# Mutants of a minibinder against quinol monooxygenase YgiN

The target was quinol monooxygenase YgiN from Actinomycetes.

Target sequence: MRPVTVVLLLRARPGSEDRLRTALEGMIEPSLDEPGCLAYQPYVDPNRPDRMAVYEEWRDEEALREHWRTPYFRHVAAVLPGILAEPMVLRRLVPADEGG

Starting binder sequence: SMTIEEQLLELAKDSYELLQKIFKDAKKNGGKIAEENKKKLLEIIKKFPDLGEPEIIMDGEGKLRLIFNTKEGKKELKLLSDDGEIFAEVIPV

A model of the two together, with the target as the first chain:
Amino acid sequence: MRPVTVVLLLRARPGSEDRLRTALEGMIEPSLDEPGCLAYQPYVDPNRPDRMAVYEEWRDEEALREHWRTPYFRHVAAVLPGILAEPMVLRRLVPADEGG
Amino acid sequence: SMTIEEQLLELAKDSYELLQKIFKDAKKNGGKIAEENKKKLLEIIKKFPDLGEPEIIMDGEGKLRLIFNTKEGKKELKLLSDDGEIFAEVIPV
């Protein structure tokens, strides 16, 4: 009823591009197995291979918070500071025809 | 020149390691931030002309929040996870 749409924007340190890709791809299966996950898909910018985005949909805000409490998310969150050149940016989105 | 949102995101980038240290230390010290680290953060913030001094708040869930009173209204640079990553989200108030 009140889905949460999130886009994460991430940038790897030089030389850590494969580590970032592997970390985010490794989250696909466990994220999609969460009852509250409607979508989880990482993307690579083909012109800027250090940059990735993740498109996520969650059934509601509590589902997103439960995602952040999982052990697999917490493991990735603990290694991301060594991988990322800067903090990841989180954007919450609404459908354009309903965002008015 | 940079928008206020761009300045906030660049601040997060420039202060990444410092913000991680501030957050980790505040968790150990009941939400208190060492004055030395607060001064370092304020020096970085001075590089961004439209931000001003933030309110630095530890909320009831133990999250560190930076709230800036800008000419475009209050903006929050939201910072945290429990495990040390810092995401940047600019939120109007």
């Amino acid at each position: 009823m009140r889905p949460v749409t999130v886009v994460l924007l991430l940038r790897a340190r030089p030389g850590s591009e494969d580590r970032l890709r592997t970390a985010l791809e490794g989250m696909i299966e466990p994220s999609l197995d969460e009852p509250g996950c409607l979508a989880y898909q990482p993307y690579v910018d083909p012109n800027r291979p250090d940059r990735m985005a993740v498109y996520e949909e969650w059934r509601d805000e509590e589902a997103l918070r439960e995602h952040w409490r999982t052990p697999y998310f917490r493991h990735v969150a603990a290694v991301l500071p060594g991988i990322l050149a800067e903090p990841m940016v989180l954007r919450r989105l609404v459908p354009a025809d309903e965002g008015g | 020149s940079m928008t206020i949102e761009e300045q906030l995101l660049e601040l997060a980038k420039d202060s990444y390691e410092l913000l991680q240290k501030i957050f980790k230390d505040a968790k150990k010290n009941g939400g208190k931030i060492a004055e030395e680290n607060k001064k370092k953060l304020l020096e970085i913030i001075k590089k961004f002309p439209d931000l001003g001094e933030p309110e630095i708040i530890m909320d009831g869930e133990g999250k560190l929040r930076l709230i800036f009173n800008t000419k475009e209204g209050k903006k929050e640079l939201k910072l945290l996870s429990d495990d040390g990553e810092i995401f940047a989200e600019v939120i109007p108030v």

All structures and effects on binding came from a computational model's assessment of the interface, and none was measured.

## K13E

Replacing binder Lys13 with glutamate gave a predicted loss against the starting design. In helix 1, the lysine had formed a salt bridge with target Glu86 while lying near the like-charged target Arg11. The mutant could not be placed reliably on the target. Reversing the charge probably cost more at Glu86 than it could recover at Arg11.

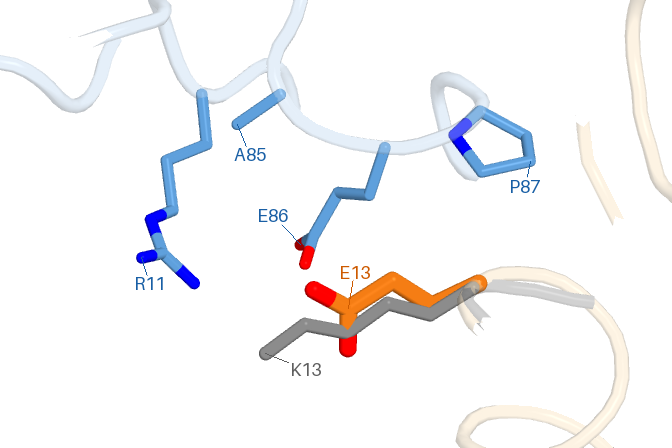
K13E overlaid on the earlier pose, with the old side chain gray, the new one orange, and target Arg11, Ala85, Glu86 and Pro87 blue. In every panel, a dashed line is a polar contact in that particular model; some don't hold up in repeat predictions, and the text doesn't count them.

## E5S

The E5S mutant ranked worse than the starting design. Binder Glu5, early in helix 1, had been paired with Arg91 on a target strand. Serine is short and neutral, so loss of that salt bridge was the likely cause, although the mutant's position was too uncertain to confirm it.

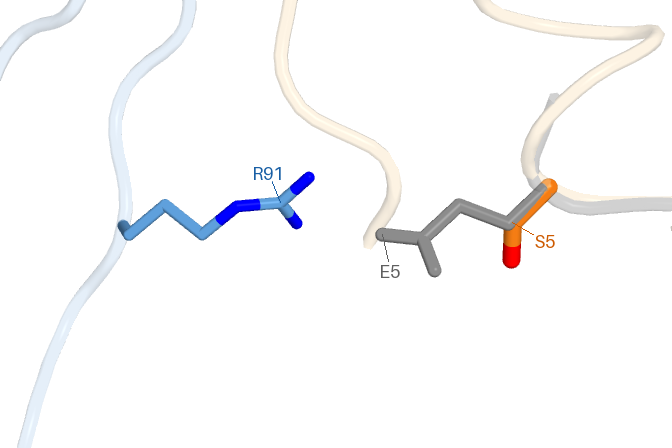
E5S overlaid on the earlier pose, beside target Arg91.

## E89I

The calculation disfavored E89I. Binder Glu89, in strand 4, had rested against target Leu90 and formed a salt bridge with target Arg92. Isoleucine generally suits strands and leucine neighbors, but no dependable complex emerged, suggesting that the charge pair mattered more than added hydrophobic surface.

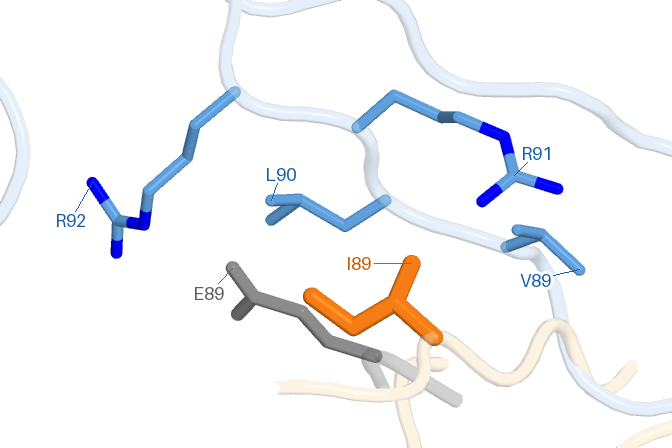
E89I superimposed on the earlier pose, with target Val89, Leu90, Arg91 and Arg92.

## Y16E

Predicted binding was reduced by Y16E. In helix 1, binder Tyr16 had lain against the target loop of Ala85, Glu86 and Pro87. The model found no convincing placement for the mutant. Glutamate removed the broad aromatic surface and may also have been repelled by target Glu86.

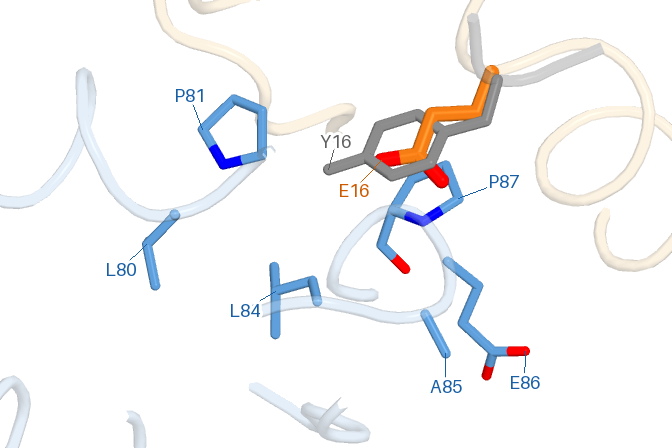
Y16E overlaid on the earlier pose, with target residues including Ala85, Glu86 and Pro87.

## Q20G

Q20G was predicted to be harmful. Binder Gln20, in helix 1, had only grazed target Pro81, and so small a contact did not readily explain why the bound arrangement became uncertain. Glycine makes a backbone more flexible and may have destabilized the helix one turn from binder Tyr16.

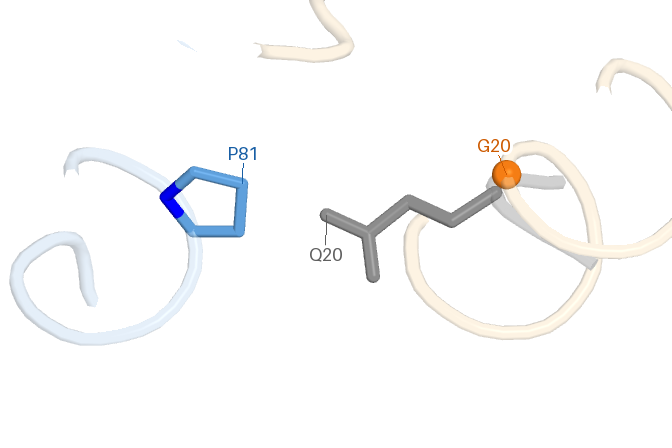
Q20G superimposed on the earlier pose, near target Pro81.

## F87W

Enlarging binder Phe87 to tryptophan brought a predicted loss. From strand 4, the phenylalanine had made nonpolar contacts with target Met88 and Leu90. The mutant's contacts could not be assigned with confidence, but the larger ring may have fitted poorly where the binder and target strands met.

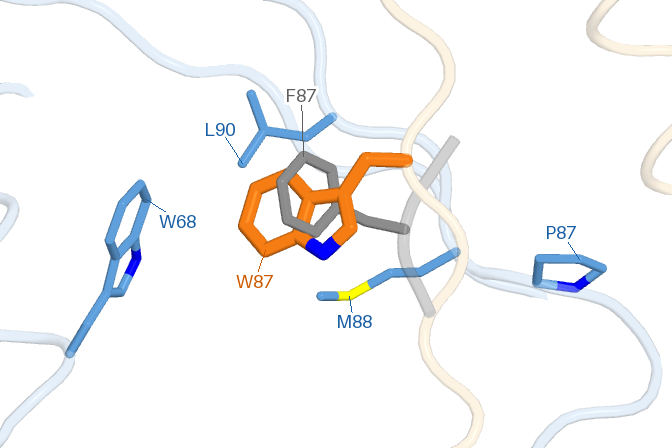
F87W with target Trp68, Pro87, Met88 and Leu90.

## Y16L

With leucine at binder position 16, the design ranked worse than the start, which remained the best design so far. Leucine offered a hydrophobic replacement for the tyrosine against target Ala85, Glu86 and Pro87, yet gave no reliable binding geometry. Charge repulsion alone therefore seemed insufficient to explain this position's sensitivity.

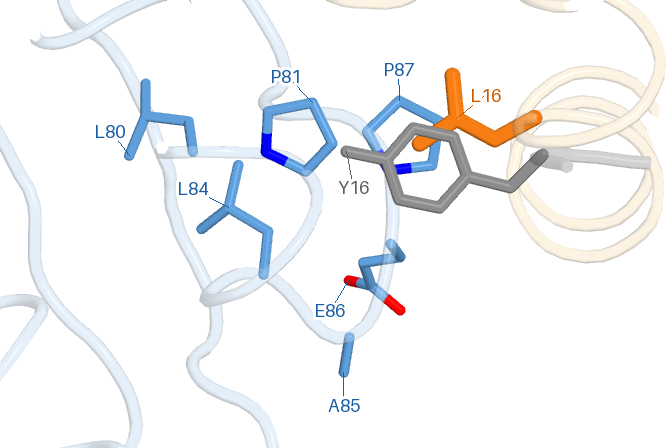
Y16L overlaid on the earlier pose, beside target Leu80, Pro81 and Leu84 through Pro87.

## Y16W

Y16W was disfavored by the calculation. Tryptophan kept an aromatic surface where binder Tyr16 had met the target loop, but the complex was poorly defined. Aromatic character was apparently not enough, and the size of the tyrosine ring or its hydroxyl may have mattered.

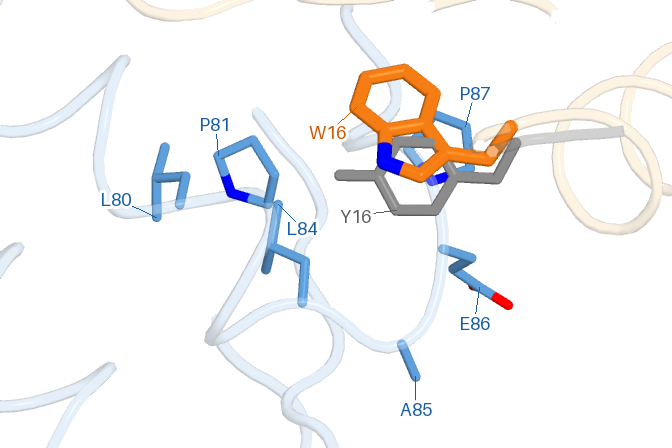
Y16W superimposed on the earlier pose, with target residues including Leu84, Ala85, Glu86 and Pro87.

## K13Q

Changing binder Lys13 to glutamine reduced predicted binding. A neutral amide would avoid repulsion from target Arg11, but would also give up the salt bridge to target Glu86. The model could not settle on a placement. Together with K13E, this suggested that lysine was useful here despite its positive neighbor.

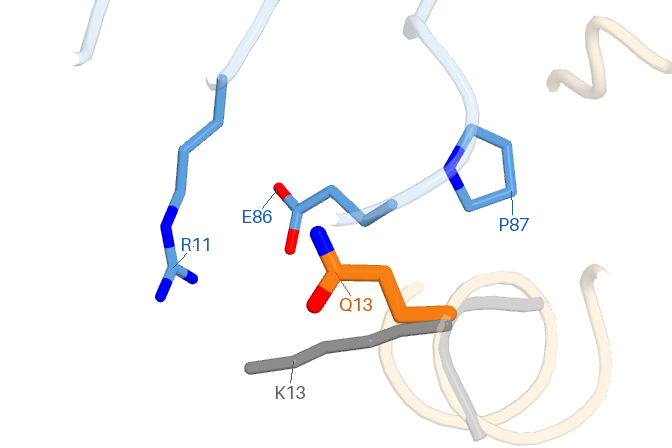
K13Q overlaid on the earlier pose, with target Arg11, Glu86 and Pro87.

## Y16V

A predicted loss followed from Y16V, and the mutant had no trustworthy bound structure. Valine was probably too short to cover the target loop as binder Tyr16 had. Its branching next to the backbone is also generally unfavorable in a helix.

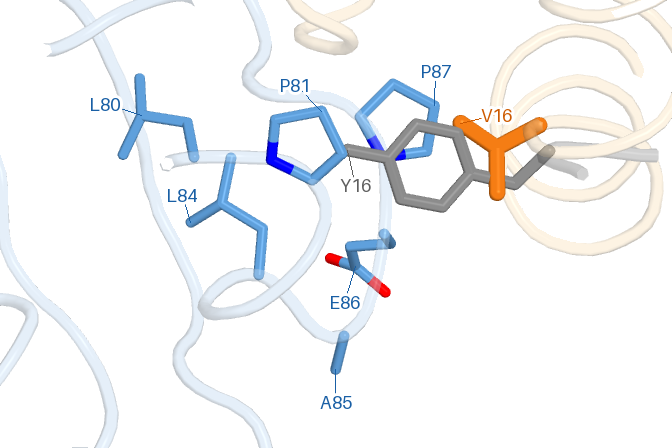
Y16V superimposed on the earlier pose, near target Leu80, Pro81 and Leu84 through Pro87.

## D83I

The D83I mutation was predicted to be harmful. Asp83, in a binder loop, had leaned against Arg74 on a target helix and formed a salt bridge with it. With isoleucine, the binder's position became doubtful. The loss may have reflected the missing charge pair, or a loop less able to accommodate a branched hydrophobic residue.

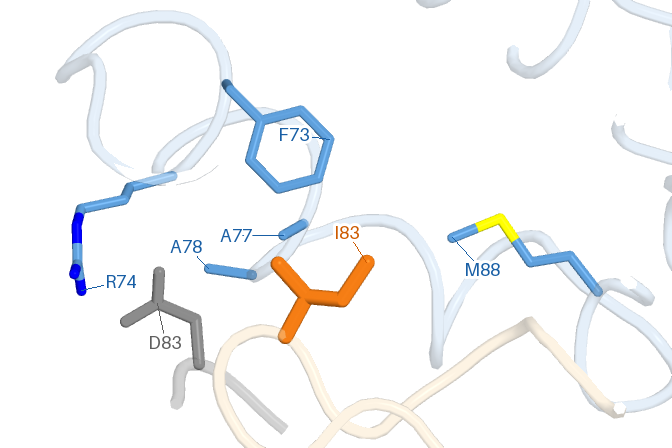
D83I overlaid on the earlier pose, with target Phe73, Arg74, Ala77, Ala78 and Met88.

## Y16I

Y16I ranked worse than the starting design. Isoleucine is larger than valine, but it likewise yielded no credible complex. Acidic, aliphatic and larger aromatic replacements had now all fallen short, consistent with a shape-specific fit of binder Tyr16 against target Ala85, Glu86 and Pro87.

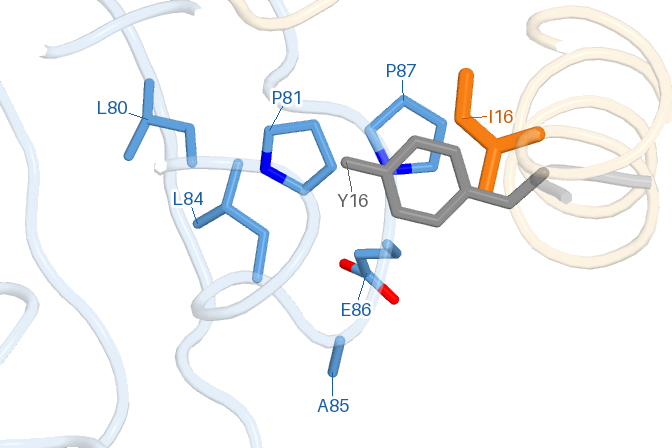
Y16I superimposed on the earlier pose, with target residues including Ala85, Glu86 and Pro87.

## A12G

The calculation disfavored A12G, so the starting sequence was still the best design so far. Binder Ala12, in helix 1, had made only glancing contact with target Pro87, which offered little explanation for the mutant's uncertain placement. As with Q20G, glycine may have loosened the helix that presented binder Lys13 and Tyr16.

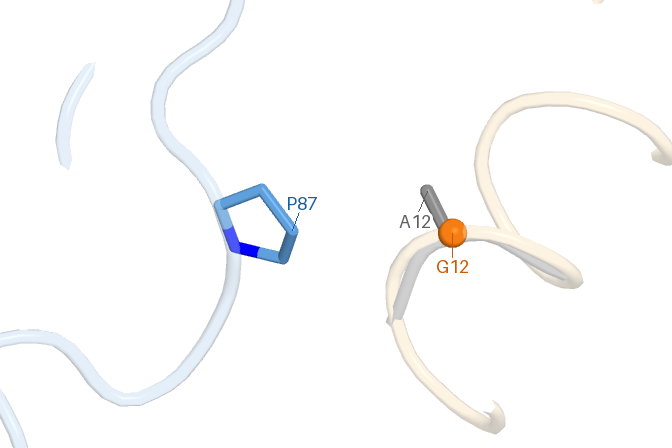
A12G overlaid on the earlier pose, beside target Pro87.

## D82I

D82I produced a large predicted gain and was carried forward. In strand 3, binder Asp82 had formed a salt bridge with target Arg74. Isoleucine instead nestled against target Trp68 and Phe73, two aromatic residues in the helical part of the site. Covering those rings with a nonpolar side chain probably outweighed the lost charge pair, especially as binder Asp83 still paired with target Arg74.

The interface also grew nearby. Binder Asp83 gained contact with target Ala78, while binder Glu85 reached target Leu80 and formed a hydrogen bond to the backbone of target Met88. The same aspartate-to-isoleucine change thus had opposite effects at adjacent positions, plausibly because position 82 was better placed to meet the aromatic patch.

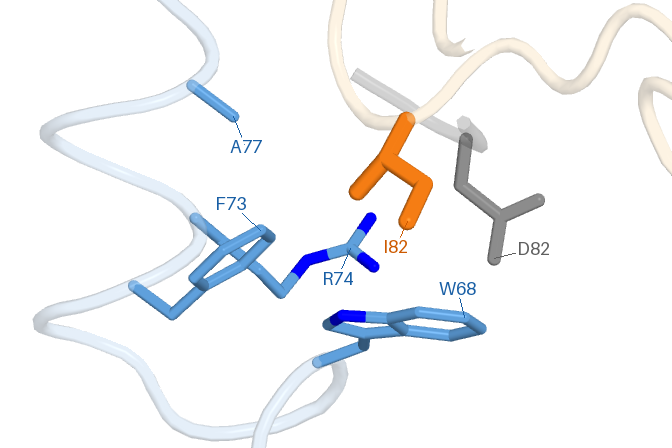
D82I with target Trp68, Phe73, Arg74 and Ala77.

## E5D

Made on the design carrying D82I, E5D greatly reduced predicted binding. The salt bridge from binder Glu5 to target Arg91 disappeared, Asp5 made no persistent contact with the target, and the binder adopted a different pose. Aspartate keeps the charge but is one methylene shorter, so reach appeared to be important.

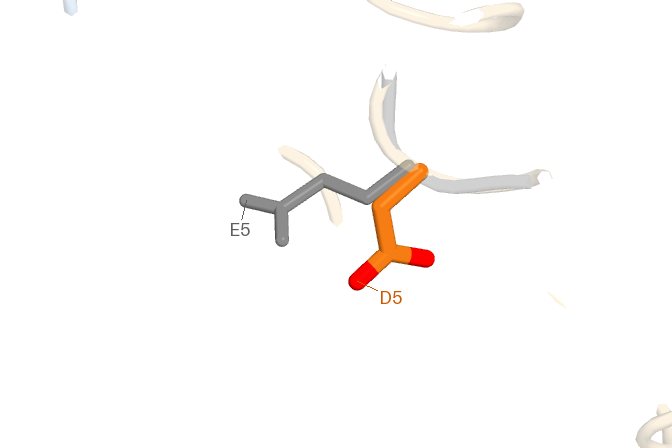
E5D with the old binder overlaid on the new pose and no target residue close enough to be drawn.

## E5Q

The E5Q mutant ranked worse than the best design so far. Glutamine preserved the length of binder Glu5 but lacked the charge that had paired with target Arg91. It found no stable partner on the target, and the pose again changed. The serine, aspartate and glutamine mutants together suggested that both length and negative charge were needed, although the contacts did not explain why aspartate fared so poorly.

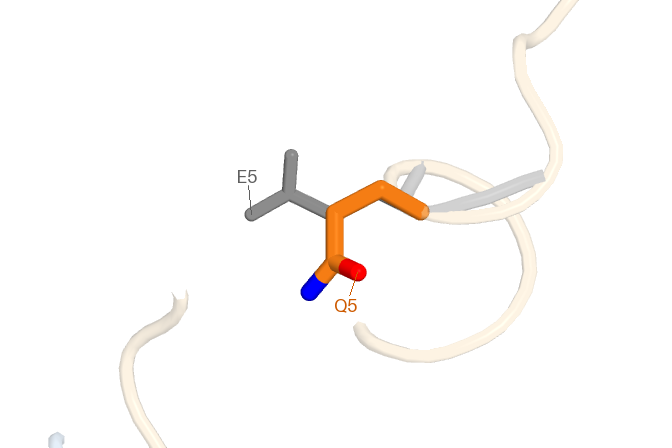
E5Q with the old binder superimposed on the new pose, where no target residue is near enough to show.

## K13Y

K13Y caused a large predicted loss. In the design carrying D82I, binder Lys13 still touched target Glu86 and lay near target Arg11, although it no longer formed the salt bridge. Tyrosine left the complex unresolved by the model, so that bridge could not be the whole explanation for the preference. A flexible, positive side chain may have suited the space beside Glu86 better than an acid, an amide or a rigid ring.

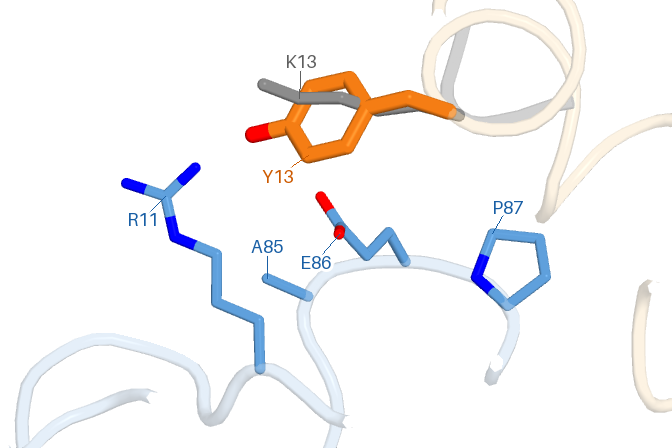
K13Y overlaid on the earlier pose, with target Arg11, Ala85, Glu86 and Pro87.

## D83E

Adding D83E to the design carrying D82I improved predicted binding, and the mutation was kept. Binder Asp83 had contacted target Arg74 and Ala78, with a salt bridge to the arginine. Glutamate retained these interactions and also reached target Ala77, while binder Ile82 gained contact with target Arg74. The extra methylene probably let the loop cover more of the helix while preserving the charge that D83I had removed.

Elsewhere, binder Lys78 was no longer close to the like-charged target Arg92, which may have helped. Contacts were lost between binder Leu80 and target Trp68, and between binder Phe87 and target Leu8. The separate effects of these shifts could not be distinguished.

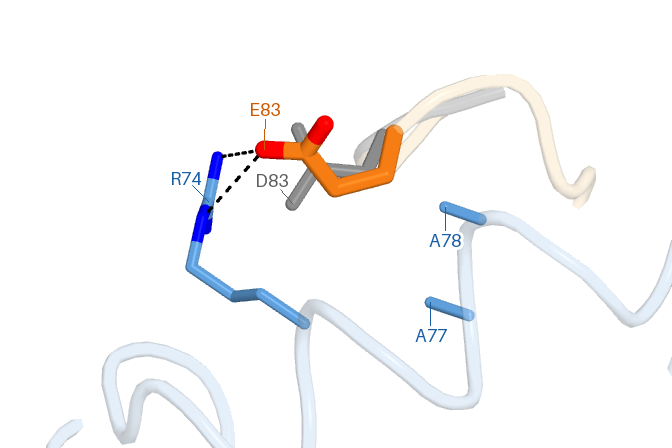
D83E with target Arg74, Ala77 and Ala78.

## The design with D82I and D83E

The best design overall carried D82I and D83E. It ranked far better than the start, and its interface was predicted with confidence.

Final binder sequence: SMTIEEQLLELAKDSYELLQKIFKDAKKNGGKIAEENKKKLLEIIKKFPDLGEPEIIMDGEGKLRLIFNTKEGKKELKLLSIEGEIFAEVIPV

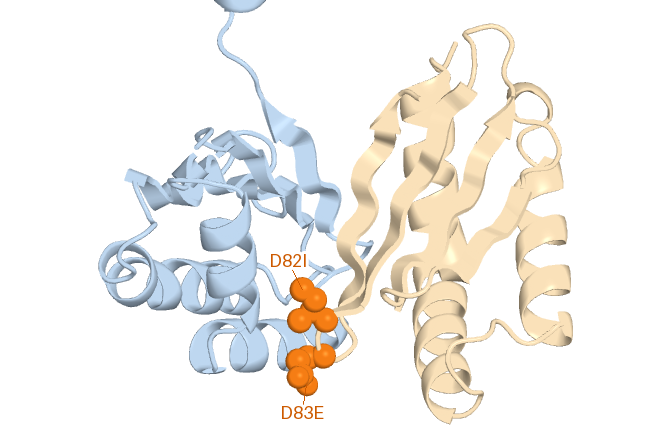
The whole final complex, with the target pale blue, the binder pale orange, and the side chains changed by D82I and D83E as orange spheres.

## What the predictions favor against YgiN

At the target's helical surface, the predictions favored a hydrophobic residue next to an acidic one. Isoleucine at binder position 82 covered target Trp68 and Phe73, while glutamate at position 83 paired with target Arg74 and extended over Ala77 and Ala78.

Along the target strand, binder Ile86 made backbone hydrogen bonding contact with target Met88, and binder Ala88 did so with target Met88 and Leu90; neither position was varied. Beside them, the calculation preferred binder Phe87, lying against target Phe73 and Met88, to tryptophan, and binder Glu89, paired with target Arg92, to isoleucine. Binder Glu85, also unvaried, touched target Ala77, Leu80, Pro81 and Leu84 and hydrogen-bonded to the Met88 backbone.

On binder helix 1, the favored residues were glutamate at position 5 for target Arg91, lysine at 13 beside target Glu86, and tyrosine at 16 across the target loop from Leu84 to Pro87. Binder Leu9 added an untested nonpolar contact with target Val89.

The predictions argued against glycine at binder positions 12 and 20, shortening Glu5, removing the acids at 5, 83 or 89, and every replacement tried for Lys13 and Tyr16. Trading a salt bridge for a hydrophobic side chain was favored only at position 82, where aromatic target residues lay within reach and a neighboring acid still paired with the arginine.